Minibinder variants against a pentapeptide repeat protein

The target was a pentapeptide repeat-containing protein from Microbacteriaceae.

Target sequence: MAKKTDPAPRLDPLRLHGLEEGDPTALAAGESYEGLRIAGADLTEWDLSGATFTECELVDWTVHDTGLRAIRLLETRLERLNAPVLVAPRATLRDVEIDGSRLGSAELYDAELERVVVSASKLGWLNLRSSRLEDVLFRGCRFDELDLGGATLARVAFEDCTVDRLVLHGARATHLDLRGLEVSAIDGIEGMRGARIGEVQAAAMTGLFAAHLGIEIAD

Starting binder sequence: SDEEFERFLKRLSKDEKKAALRELKEAWLRGDGDADEIQRRLKLAAFALTKGMDDEERRRFFEDFDLR

Backbone model:
């Protein structure tokens, strides 16, 4: 039974069964991979732009100077991704789980994310400008900066997450649930239209709201 | 400390900031030192390089990014 007003991301757990072992040294741009577990790929200086992974489990991958433009991940789990700088503009992620990963700077602008869970990850500077996020959950994640400028958001939520700086200039949100996200600073506070926050959280953010409105808070 | 590192970065030219970012990326990949500290410093260096860029400049920077 679906609740018509339920703001939560609509997600189903991935069920990856019967995967064959893939060759981490045989990956190429524009190619399609299906039903594989591919472990230990070191993609340093490789080009995988336009590649598609469907029903795959990608484990212990290193991304360093890797071409990932327009990469497609479908019904795919990434575990322990190691990426000091990741550049994947126009990426498509649908029915994706990312777990236990560490990214320093991730450029995912102009991306499409649908039914995505990112768990237990340290994400540094995550750039999702001008992206579409629908049914996305971040759980147990640490961000230094999360940039959602110009993004379209539908049913995006956080559980046990922290972010130093959240950027929302031009964001358009339906059911953006910030209650599970501890935020130190917000740029583009007008982009919070349609967001949900908790009472304690709102009280902590009073100064940000006042500053936006030009209200001086005095002792 | 992060504040000392930020002051250090402010003194660097653009090319020196790029070199610092490359060294941090290499340290990350080698697993040398404190992983959390390297990650924070990498973010600070990336921020220092992109400070003041508008959205188009930032996209262009990362599309042509040269860390080597």
């Amino acid at each position: 039974m679906a609740k018509k007003t339920d703001p939560a991301p609509r997600l189903d757990p991935l069920r990856l069964h019967g995967l064959e072992e893939g060759d981490p040294t045989a990956l190429a741009a524009g190619e399609s991979y299906e039903g594989l577990r591919i472990a230990g790929a070191d993609l340093t200086e490789w080009d995988l732009s336009g590649a598609t992974f469907t029903e795959c489990e990608l484990v212990d991958w290193t991304v360093h100077d890797t071409g990932l433009r327009a990469i497609r991940l479908l019904e795919t789990r990434l575990e322990r991704l190691n990426a000091p700088v990741l550049v994947a503009p126009r990426a498509t992620l649908r029915d994706v789980e990312i777990d236990g990963s560490r990214l320093g700077s991730a450029e995912l602008y102009d991306a499409e994310l649908e039914r995505v869970v990112v768990s237990a990850s340290k994400l540094g500077w995550l750039n999702l400008r001008s992206s579409r996020l629908e049914d996305v959950l971040f759980r147990g994640c640490r961000f230094d900066e999360l940039d959602l400028g110009g993004a379209t958001l539908a049913r995006v939520a956080f559980e046990d997450c922290t972010v130093d700086r959240l950027v929302l200039h031009g964001a358009r949100a339906t059911h953006l649930d910030l209650r599970g996200l501890e935020v130190s600073a917000i740029d583009g506070i007008e982009g919070m239209r349609g967001a949900r926050i908790g009472e304690v959280q709102a009280a902590a953010m009073t100064g940000l709201f006042a500053a936006h409105l030009g209200i001086e808070i005095a002792d | 400390s992060d504040e000392e590192f930020e002051r250090f970065l402010k003194r660097l030219s653009k090319d020196e900031k790029k070199a610092a970012l490359r060294e941090l990326k290499e340290a990350w990949l080698r697993g040398d030192g404190d992983a959390d500290e390297i990650q924070r410093r990498l973010k600070l260096a990336a921020f220092a390089l992109t400070k003041g860029m508008d959205d188009e400049e930032r996209r262009r920077f990362f599309e042509d990014f040269d860390l080597r």

All structures were modelled, and their binding was predicted rather than measured.

In round 1, Gln39Leu was placed in the starting binder and shifted predicted binding unfavorably. Gln39, on binder helix 3, had made hydrogen bonds to the target's Arg102 and the backbone of Leu103. The variant could not be placed reliably on the target, plausibly because leucine has no polar group to stand in for the amide. The starting binder remained the parent sequence, meaning the best design so far.

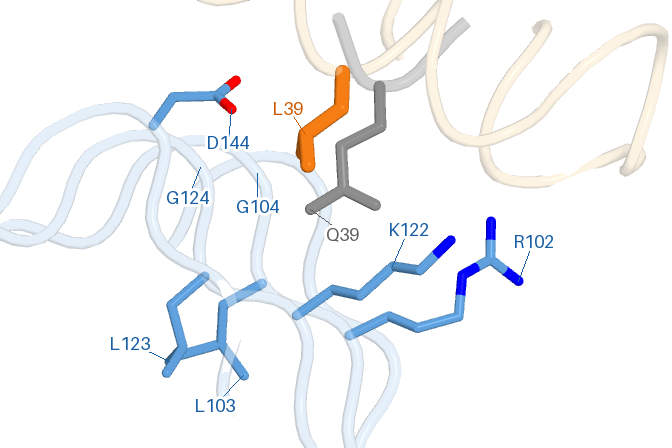
Gln39Leu near target Arg102 and Leu103, with the old side chain in gray, the new one in orange and target residues in blue. Dashes in these pictures mark polar contacts in a single prediction; only those that persist from model to model count as bonds in the text.

Round 2 built Leu42Ile from the parent sequence, and it was predicted to be a far stronger binder. Both side chains rested against target Pro84 and Gly104 from helix 3. The gains came nearby: binder Gln39 now met target Gly124, and binder Lys43 lay against target Trp125 and formed a salt bridge with Glu145. Isoleucine branches closer to the backbone than leucine, which may have seated the helix more snugly. The swap was carried forward.

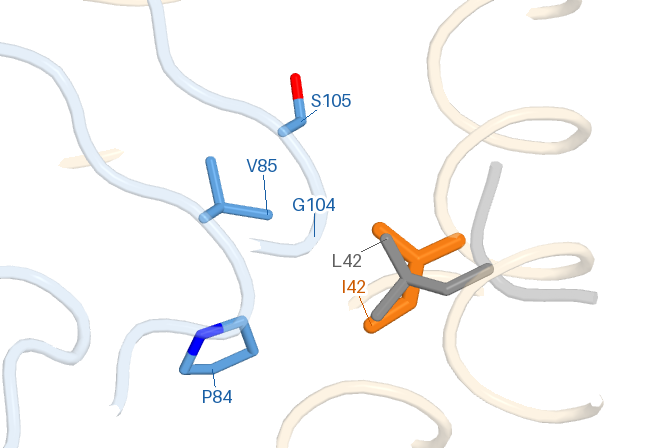
Leu42Ile beside target Pro84, Val85, Gly104 and Ser105.

Round 3 compared Gln39Trp plus Arg58Tyr with the parent sequence, and predicted binding was far worse. Gln39 had hydrogen-bonded to target Arg102, while Arg58, on helix 4, had paired with target Glu107 and leaned on Trp125. No dependable complex emerged. Crowding at position 39 or the loss of charge at 58 could have contributed, but the round did not separate them, and neither swap was kept.

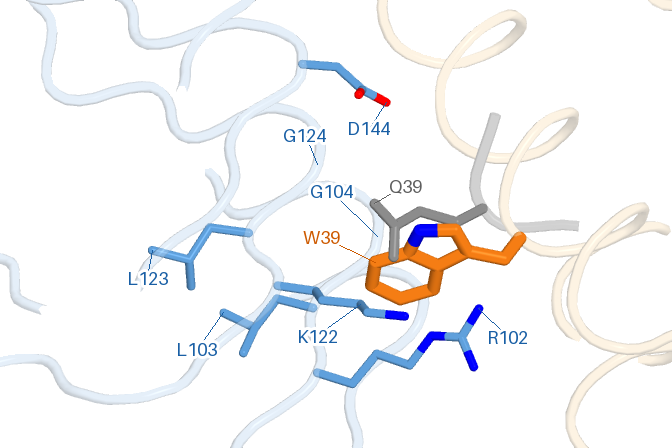
Gln39Trp with target Arg102, Leu103 and Gly124.

In round 4, Trp28Tyr was flagged for a large drop in predicted affinity. Trp28, on helix 2, had hydrogen-bonded to target Asn82 and spread across Ala83, Pro84, Arg102, Leu103 and Gly104. With tyrosine, the binder's position became uncertain. A single ring probably could not cover the same surface while offering a hydrogen bond from the same place. Trp28 stayed.

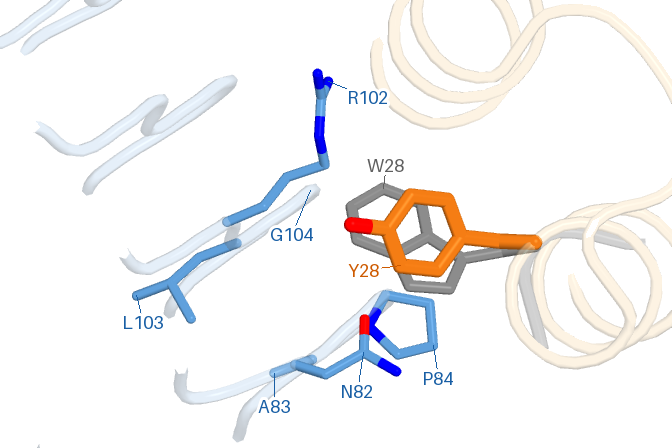
Trp28Tyr laid onto the parent's pose, near target Asn82, Pro84 and Arg102.

Round 5 evaluated Phe65Lys, which neither helped nor hurt predicted binding. Phe65, in the binder's C-terminal loop, had only grazed target Asp65, and lysine found no lasting partner despite that nearby negative charge. A close approach between like charges, binder Asp66 and target Asp65, also disappeared without evident benefit. The parent sequence was retained.

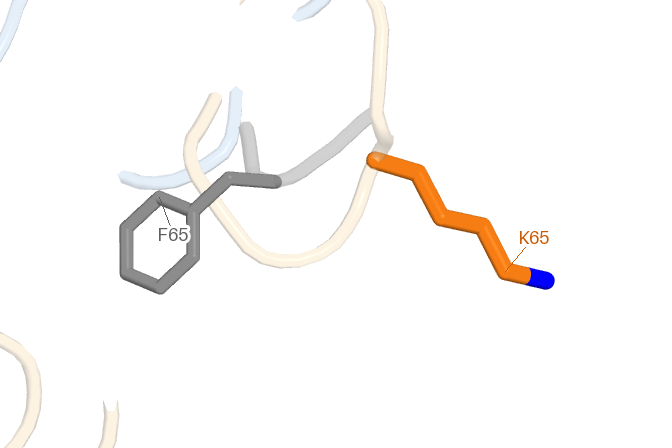
Phe65Lys, with no target residue close enough to be drawn.

The entry for round 6 was Ala35Ser with Phe65Ile, and the computed verdict was an impaired binder. Before and after the swaps, position 35 on helix 3 just brushed target Arg102, and position 65 did the same to target Asp65. The contacts did not explain the decline, and neither swap could be blamed alone. Both were dropped.

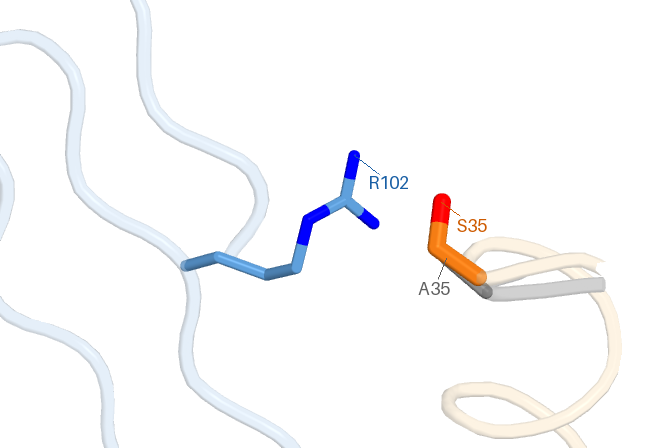
Ala35Ser next to target Arg102.

Round 7 placed Trp28Met and Arg59Glu in the parent sequence, shifting predicted binding sharply for the worse. Methionine removed the ring system that had covered the target around Pro84 and Gly104. Glutamate reversed the charge of a helix 4 residue that had contacted target Tyr109 and paired with Asp110. The model gave no trustworthy arrangement. Given round 4, losing Trp28 might have been enough, leaving the effect of Arg59Glu unknown. The pair was set aside.

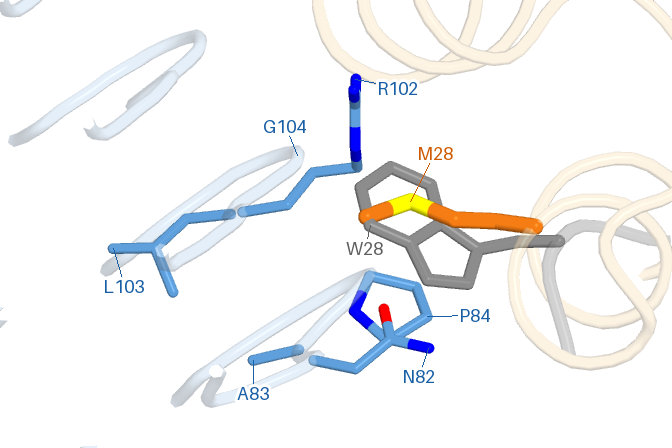
Trp28Met among target Asn82, Pro84, Arg102 and Gly104.

The Asp66Ser variant, built in round 8, was predicted to be neither stronger nor weaker than the parent sequence. Serine relieved the like-charge approach between this loop position and target Asp65, kept contact with target Val87 and hydrogen-bonded to the backbone of target Thr66. The tidier local chemistry apparently counted for little this close to the chain's end, and Asp66 stayed.

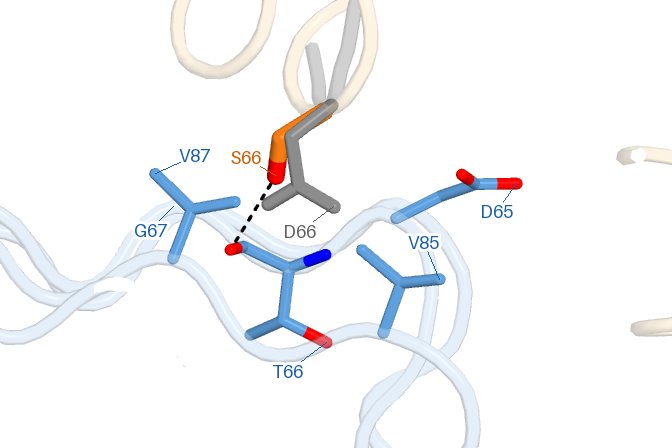
Asp66Ser near target Asp65, Thr66 and Val87.

Round 9 weighed Trp28Tyr with Phe47Pro against the parent sequence, and modelled binding was judged far worse. Along with the broad contacts of Trp28, the variant gave up a helix 3 ring that had rested on target Trp125, and it had no well-defined placement. Proline tends to disrupt helices, but Trp28Tyr had already done great harm alone, so any added cost was unclear. Neither swap went forward.

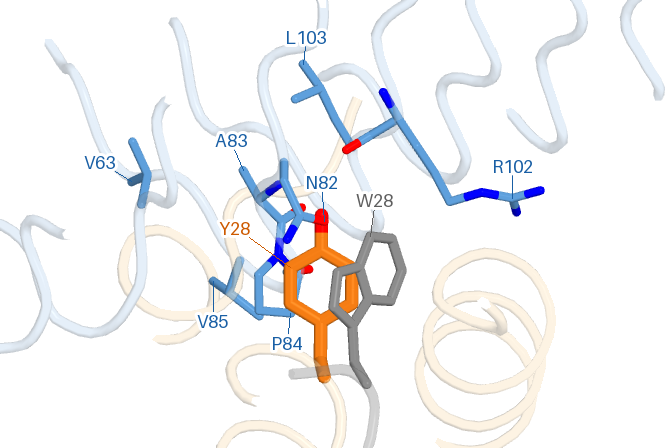
Trp28Tyr in the variant laid onto the parent's pose, with target Asn82, Pro84, Val85 and Arg102.

For Trp28His in round 10, predicted affinity was steeply down. Histidine is aromatic and can donate a hydrogen bond, as Trp28 had to target Asn82, yet the binder could not be positioned with confidence. Together with the tyrosine result, this suggested that the site needed the size and shape of tryptophan's fused rings. The parent sequence stood.

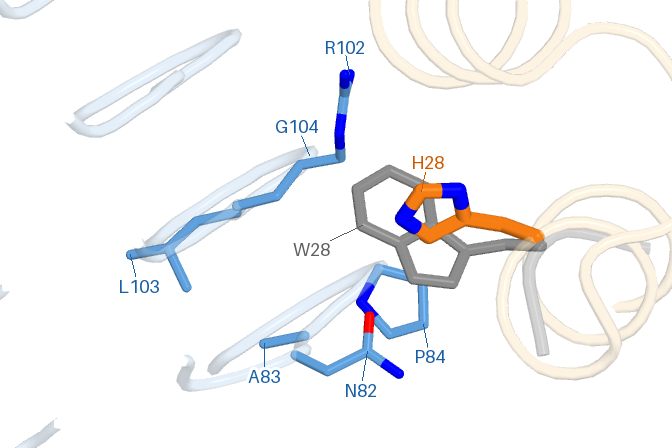
Trp28His laid onto the parent's pose, near target Asn82, Pro84 and Gly104.

Round 11 evaluated Lys25Asn, which made no clear difference to predicted binding. Lys25, on helix 2, had lain along target His64, Pro84 and Val85 and formed a salt bridge with Asp65. Asparagine retained His64 and Pro84, adding a hydrogen bond to the histidine. Elsewhere, binder Arg22 paired with target Glu45 and Asp65, and binder Leu21 settled against target Val85, while binder Glu63 lost its hydrogen bond to target Tyr109. Gains and losses seemed to cancel, and the swap was not kept.

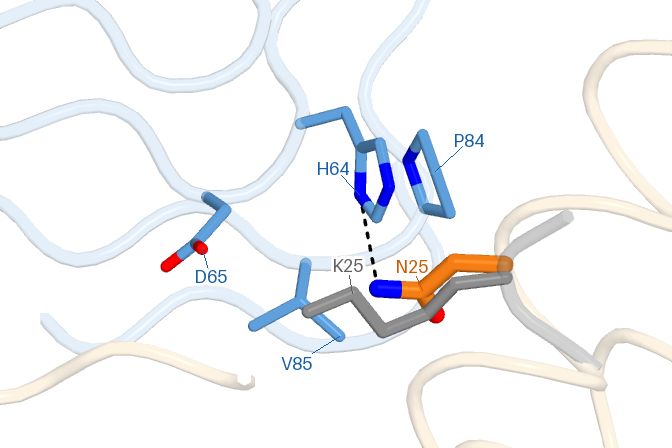
Lys25Asn with target His64, Asp65, Pro84 and Val85.

Round 12 concerned Leu21Ile, and the prediction was a severely impaired binder. Leu21, on helix 2, had only skimmed target Val85, and isoleucine held no consistent contact. Binder Ala35 gained a backbone hydrogen bond to target Arg102, while binder Glu63 lost its bond to target Tyr109. These small changes did not explain so large a fall, though altered packing within the binder was one possibility. Leu21 was retained.

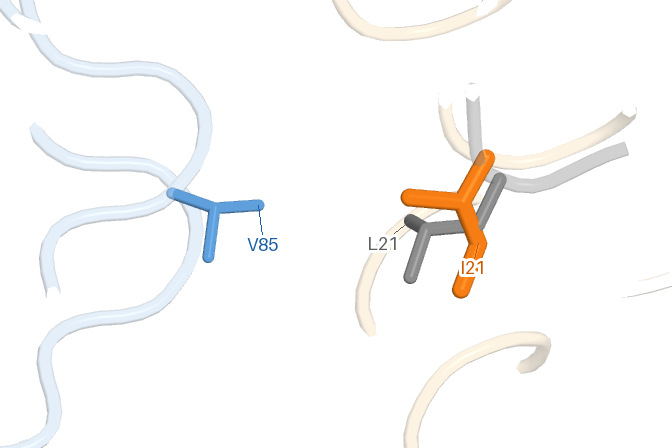
Leu21Ile beside target Val85.

In round 13, Gln39Trp alone was placed in the parent sequence and shifted predicted binding very unfavorably. Glutamine had bonded to target Arg102 and fitted against Gly124, whereas the tryptophan variant yielded no reliable complex. This swap was thus sufficient for a loss like that of round 3. Since leucine had also fared poorly, the site probably called for a slim, polar side chain. Gln39 stayed.

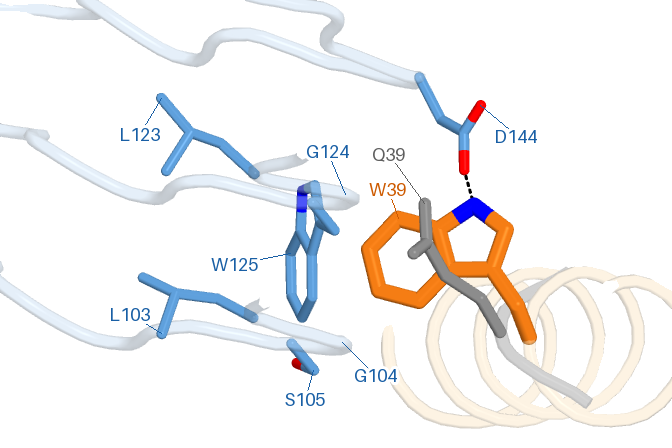
Gln39Trp near target Leu103, Gly104, Gly124 and Trp125.

Round 14 built Lys43Val from the parent sequence, giving a much stronger predicted binder. Lysine, on helix 3, had touched target Trp125 and Asp144 and paired with Glu145. Valine gave up that salt bridge, kept the other contacts and added target Gly124, which binder Gln39 no longer met. Binder Arg40 gained salt bridges to target Asp144 and Asp164, and binder Arg58 reached target Asn127. A compact nonpolar group likely suited the glycine and tryptophan surface, with Arg40 serving the nearby acids. The swap joined the parent sequence.

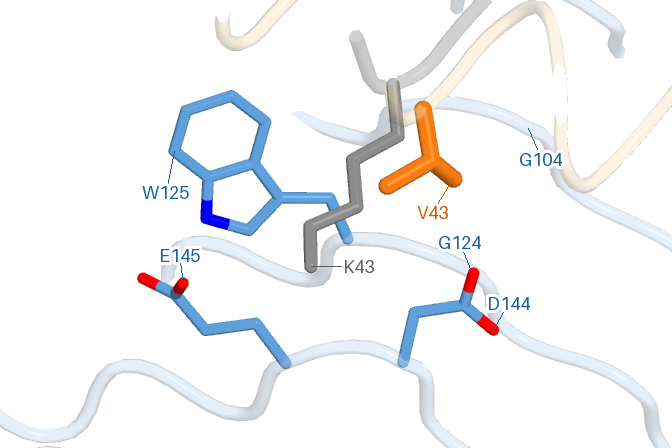
Lys43Val with target Gly124, Trp125, Asp144 and Glu145.

Round 15 compared Asp55Asn plus Arg59Asp, both on helix 4, with the parent sequence, and predicted binding was better. Position 55 traded a salt bridge with target Arg129 for contact with Tyr109 and a hydrogen bond to Asp110. Position 59 left target Asp110 for salt bridges with Arg69 and Arg90 and hydrogen bonds to Tyr109. Binder Glu63 lost its links to target Arg69 and Tyr109, while binder Arg58 gained contact with that tyrosine and binder Phe65 with target Asp47. The helix appeared to match the surrounding charges better, though neither swap could be credited alone. Both were carried forward.

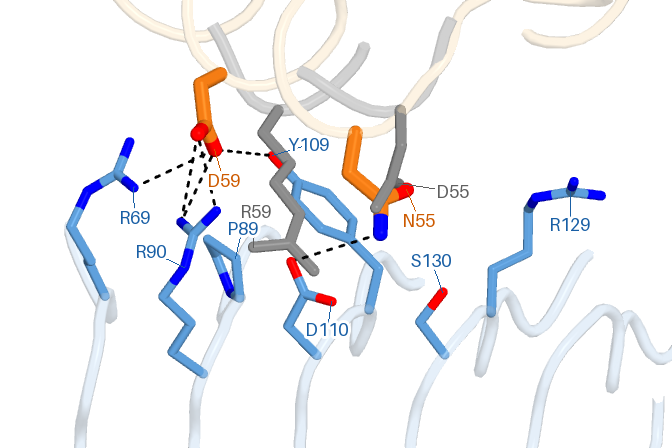
Asp55Asn and Arg59Asp, with the old binder laid onto the new pose, near target Arg69, Arg90, Tyr109, Asp110 and Arg129.

Phe62Met, in round 16, registered a drop in predicted affinity. From helix 4, methionine met target Val87 and Glu107 as phenylalanine had, but binder Phe65 came away from target Asp47, Asp65 and Thr66. The rigid ring may have supported the neighboring loop better than a flexible chain could. Phe62 was kept.

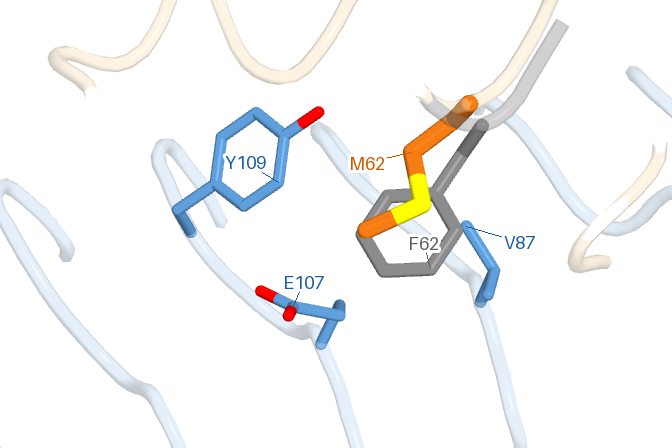
Phe62Met beside target Val87, Glu107 and Tyr109.

Round 17 evaluated Phe65Val, which left predicted binding about where it was. In this parent sequence, Phe65 lay against target Asp47, Asp65, Thr66 and Gly67, of which valine reached only Asp65. As with lysine in round 5, removing the ring cost little, suggesting that its contacts were dispensable. The parent sequence was unchanged.

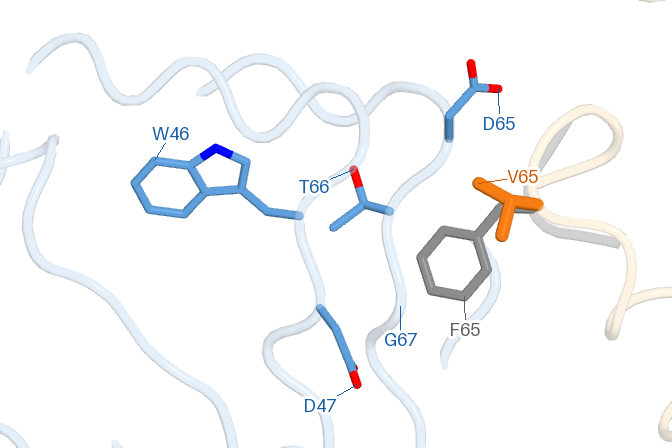
Phe65Val near target Asp47, Asp65, Thr66 and Gly67.

For round 18, the entry was Glu26Lys with Arg58Gln, and the computed verdict was weaker binding. Glu26, on helix 2, had hydrogen-bonded to target His64, whereas lysine had no stable partner. Glutamine at 58 kept target Tyr109 and bonded to Asn127 and Arg129, but lost the Glu107 salt bridge and the Trp125 contact. Binder Gln39 also lost its bonds to the target backbone at Leu103 and Lys122. The new contacts apparently did not compensate, although each swap's share was unresolved. Neither was kept.

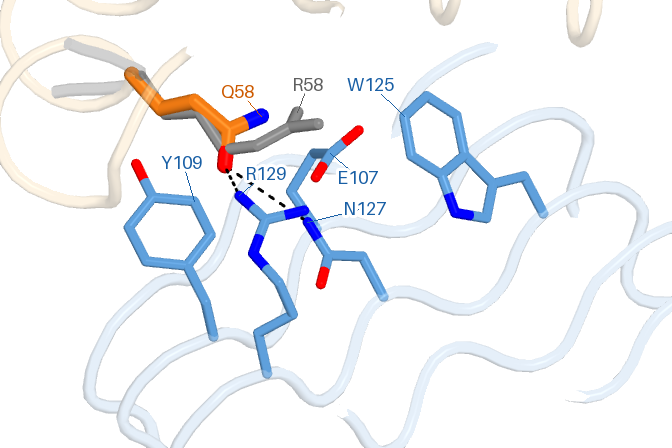
Arg58Gln with target Glu107, Tyr109, Trp125, Asn127 and Arg129.

The best design overall was that of round 15, carrying Leu42Ile, Lys43Val, Asp55Asn and Arg59Asp. It was predicted to bind far better than the start, and its interface was modelled with confidence.

Final binder sequence: SDEEFERFLKRLSKDEKKAALRELKEAWLRGDGDADEIQRRIVLAAFALTKGMDNEERDRFFEDFDLR

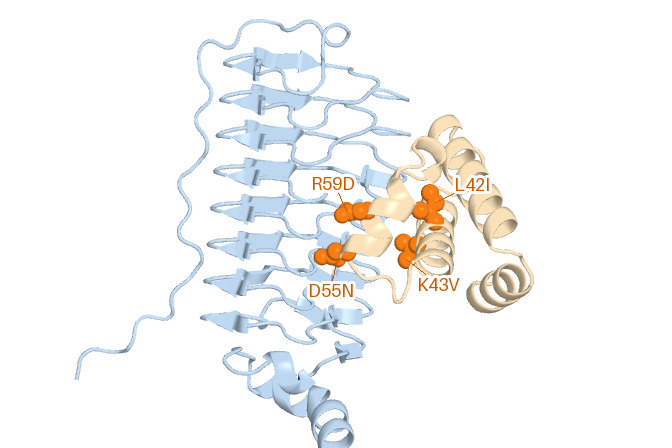
The whole final complex, with the target in pale blue, the binder in pale orange and the side chains that differ from the start as orange spheres.

Against this target, the predictions favored a binder anchored by tryptophan at 28, covering the target around Pro84 and Gly104, and by glutamine at 39, bonding to target Arg102 and the nearby backbone. They preferred compact, beta-branched nonpolar side chains on helix 3: isoleucine at 42 over target Pro84 and Gly104, and valine at 43 over target Gly124 and Trp125, with binder Arg40 meeting the adjacent acids. On helix 4, they favored asparagine at 55 together with aspartate at 59, facing target Tyr109, Asp110, Arg69 and Arg90, and phenylalanine over methionine at 62. Arginine at 58, opposite target Glu107, looked worth keeping, though it was only ever changed alongside another residue.

The predictions argued against smaller side chains at binder position 28, leucine or tryptophan at 39, and isoleucine at 21, even though Leu21 hardly reached the target. Single swaps at binder positions 25, 65 and 66 were tolerated but brought no predicted gain.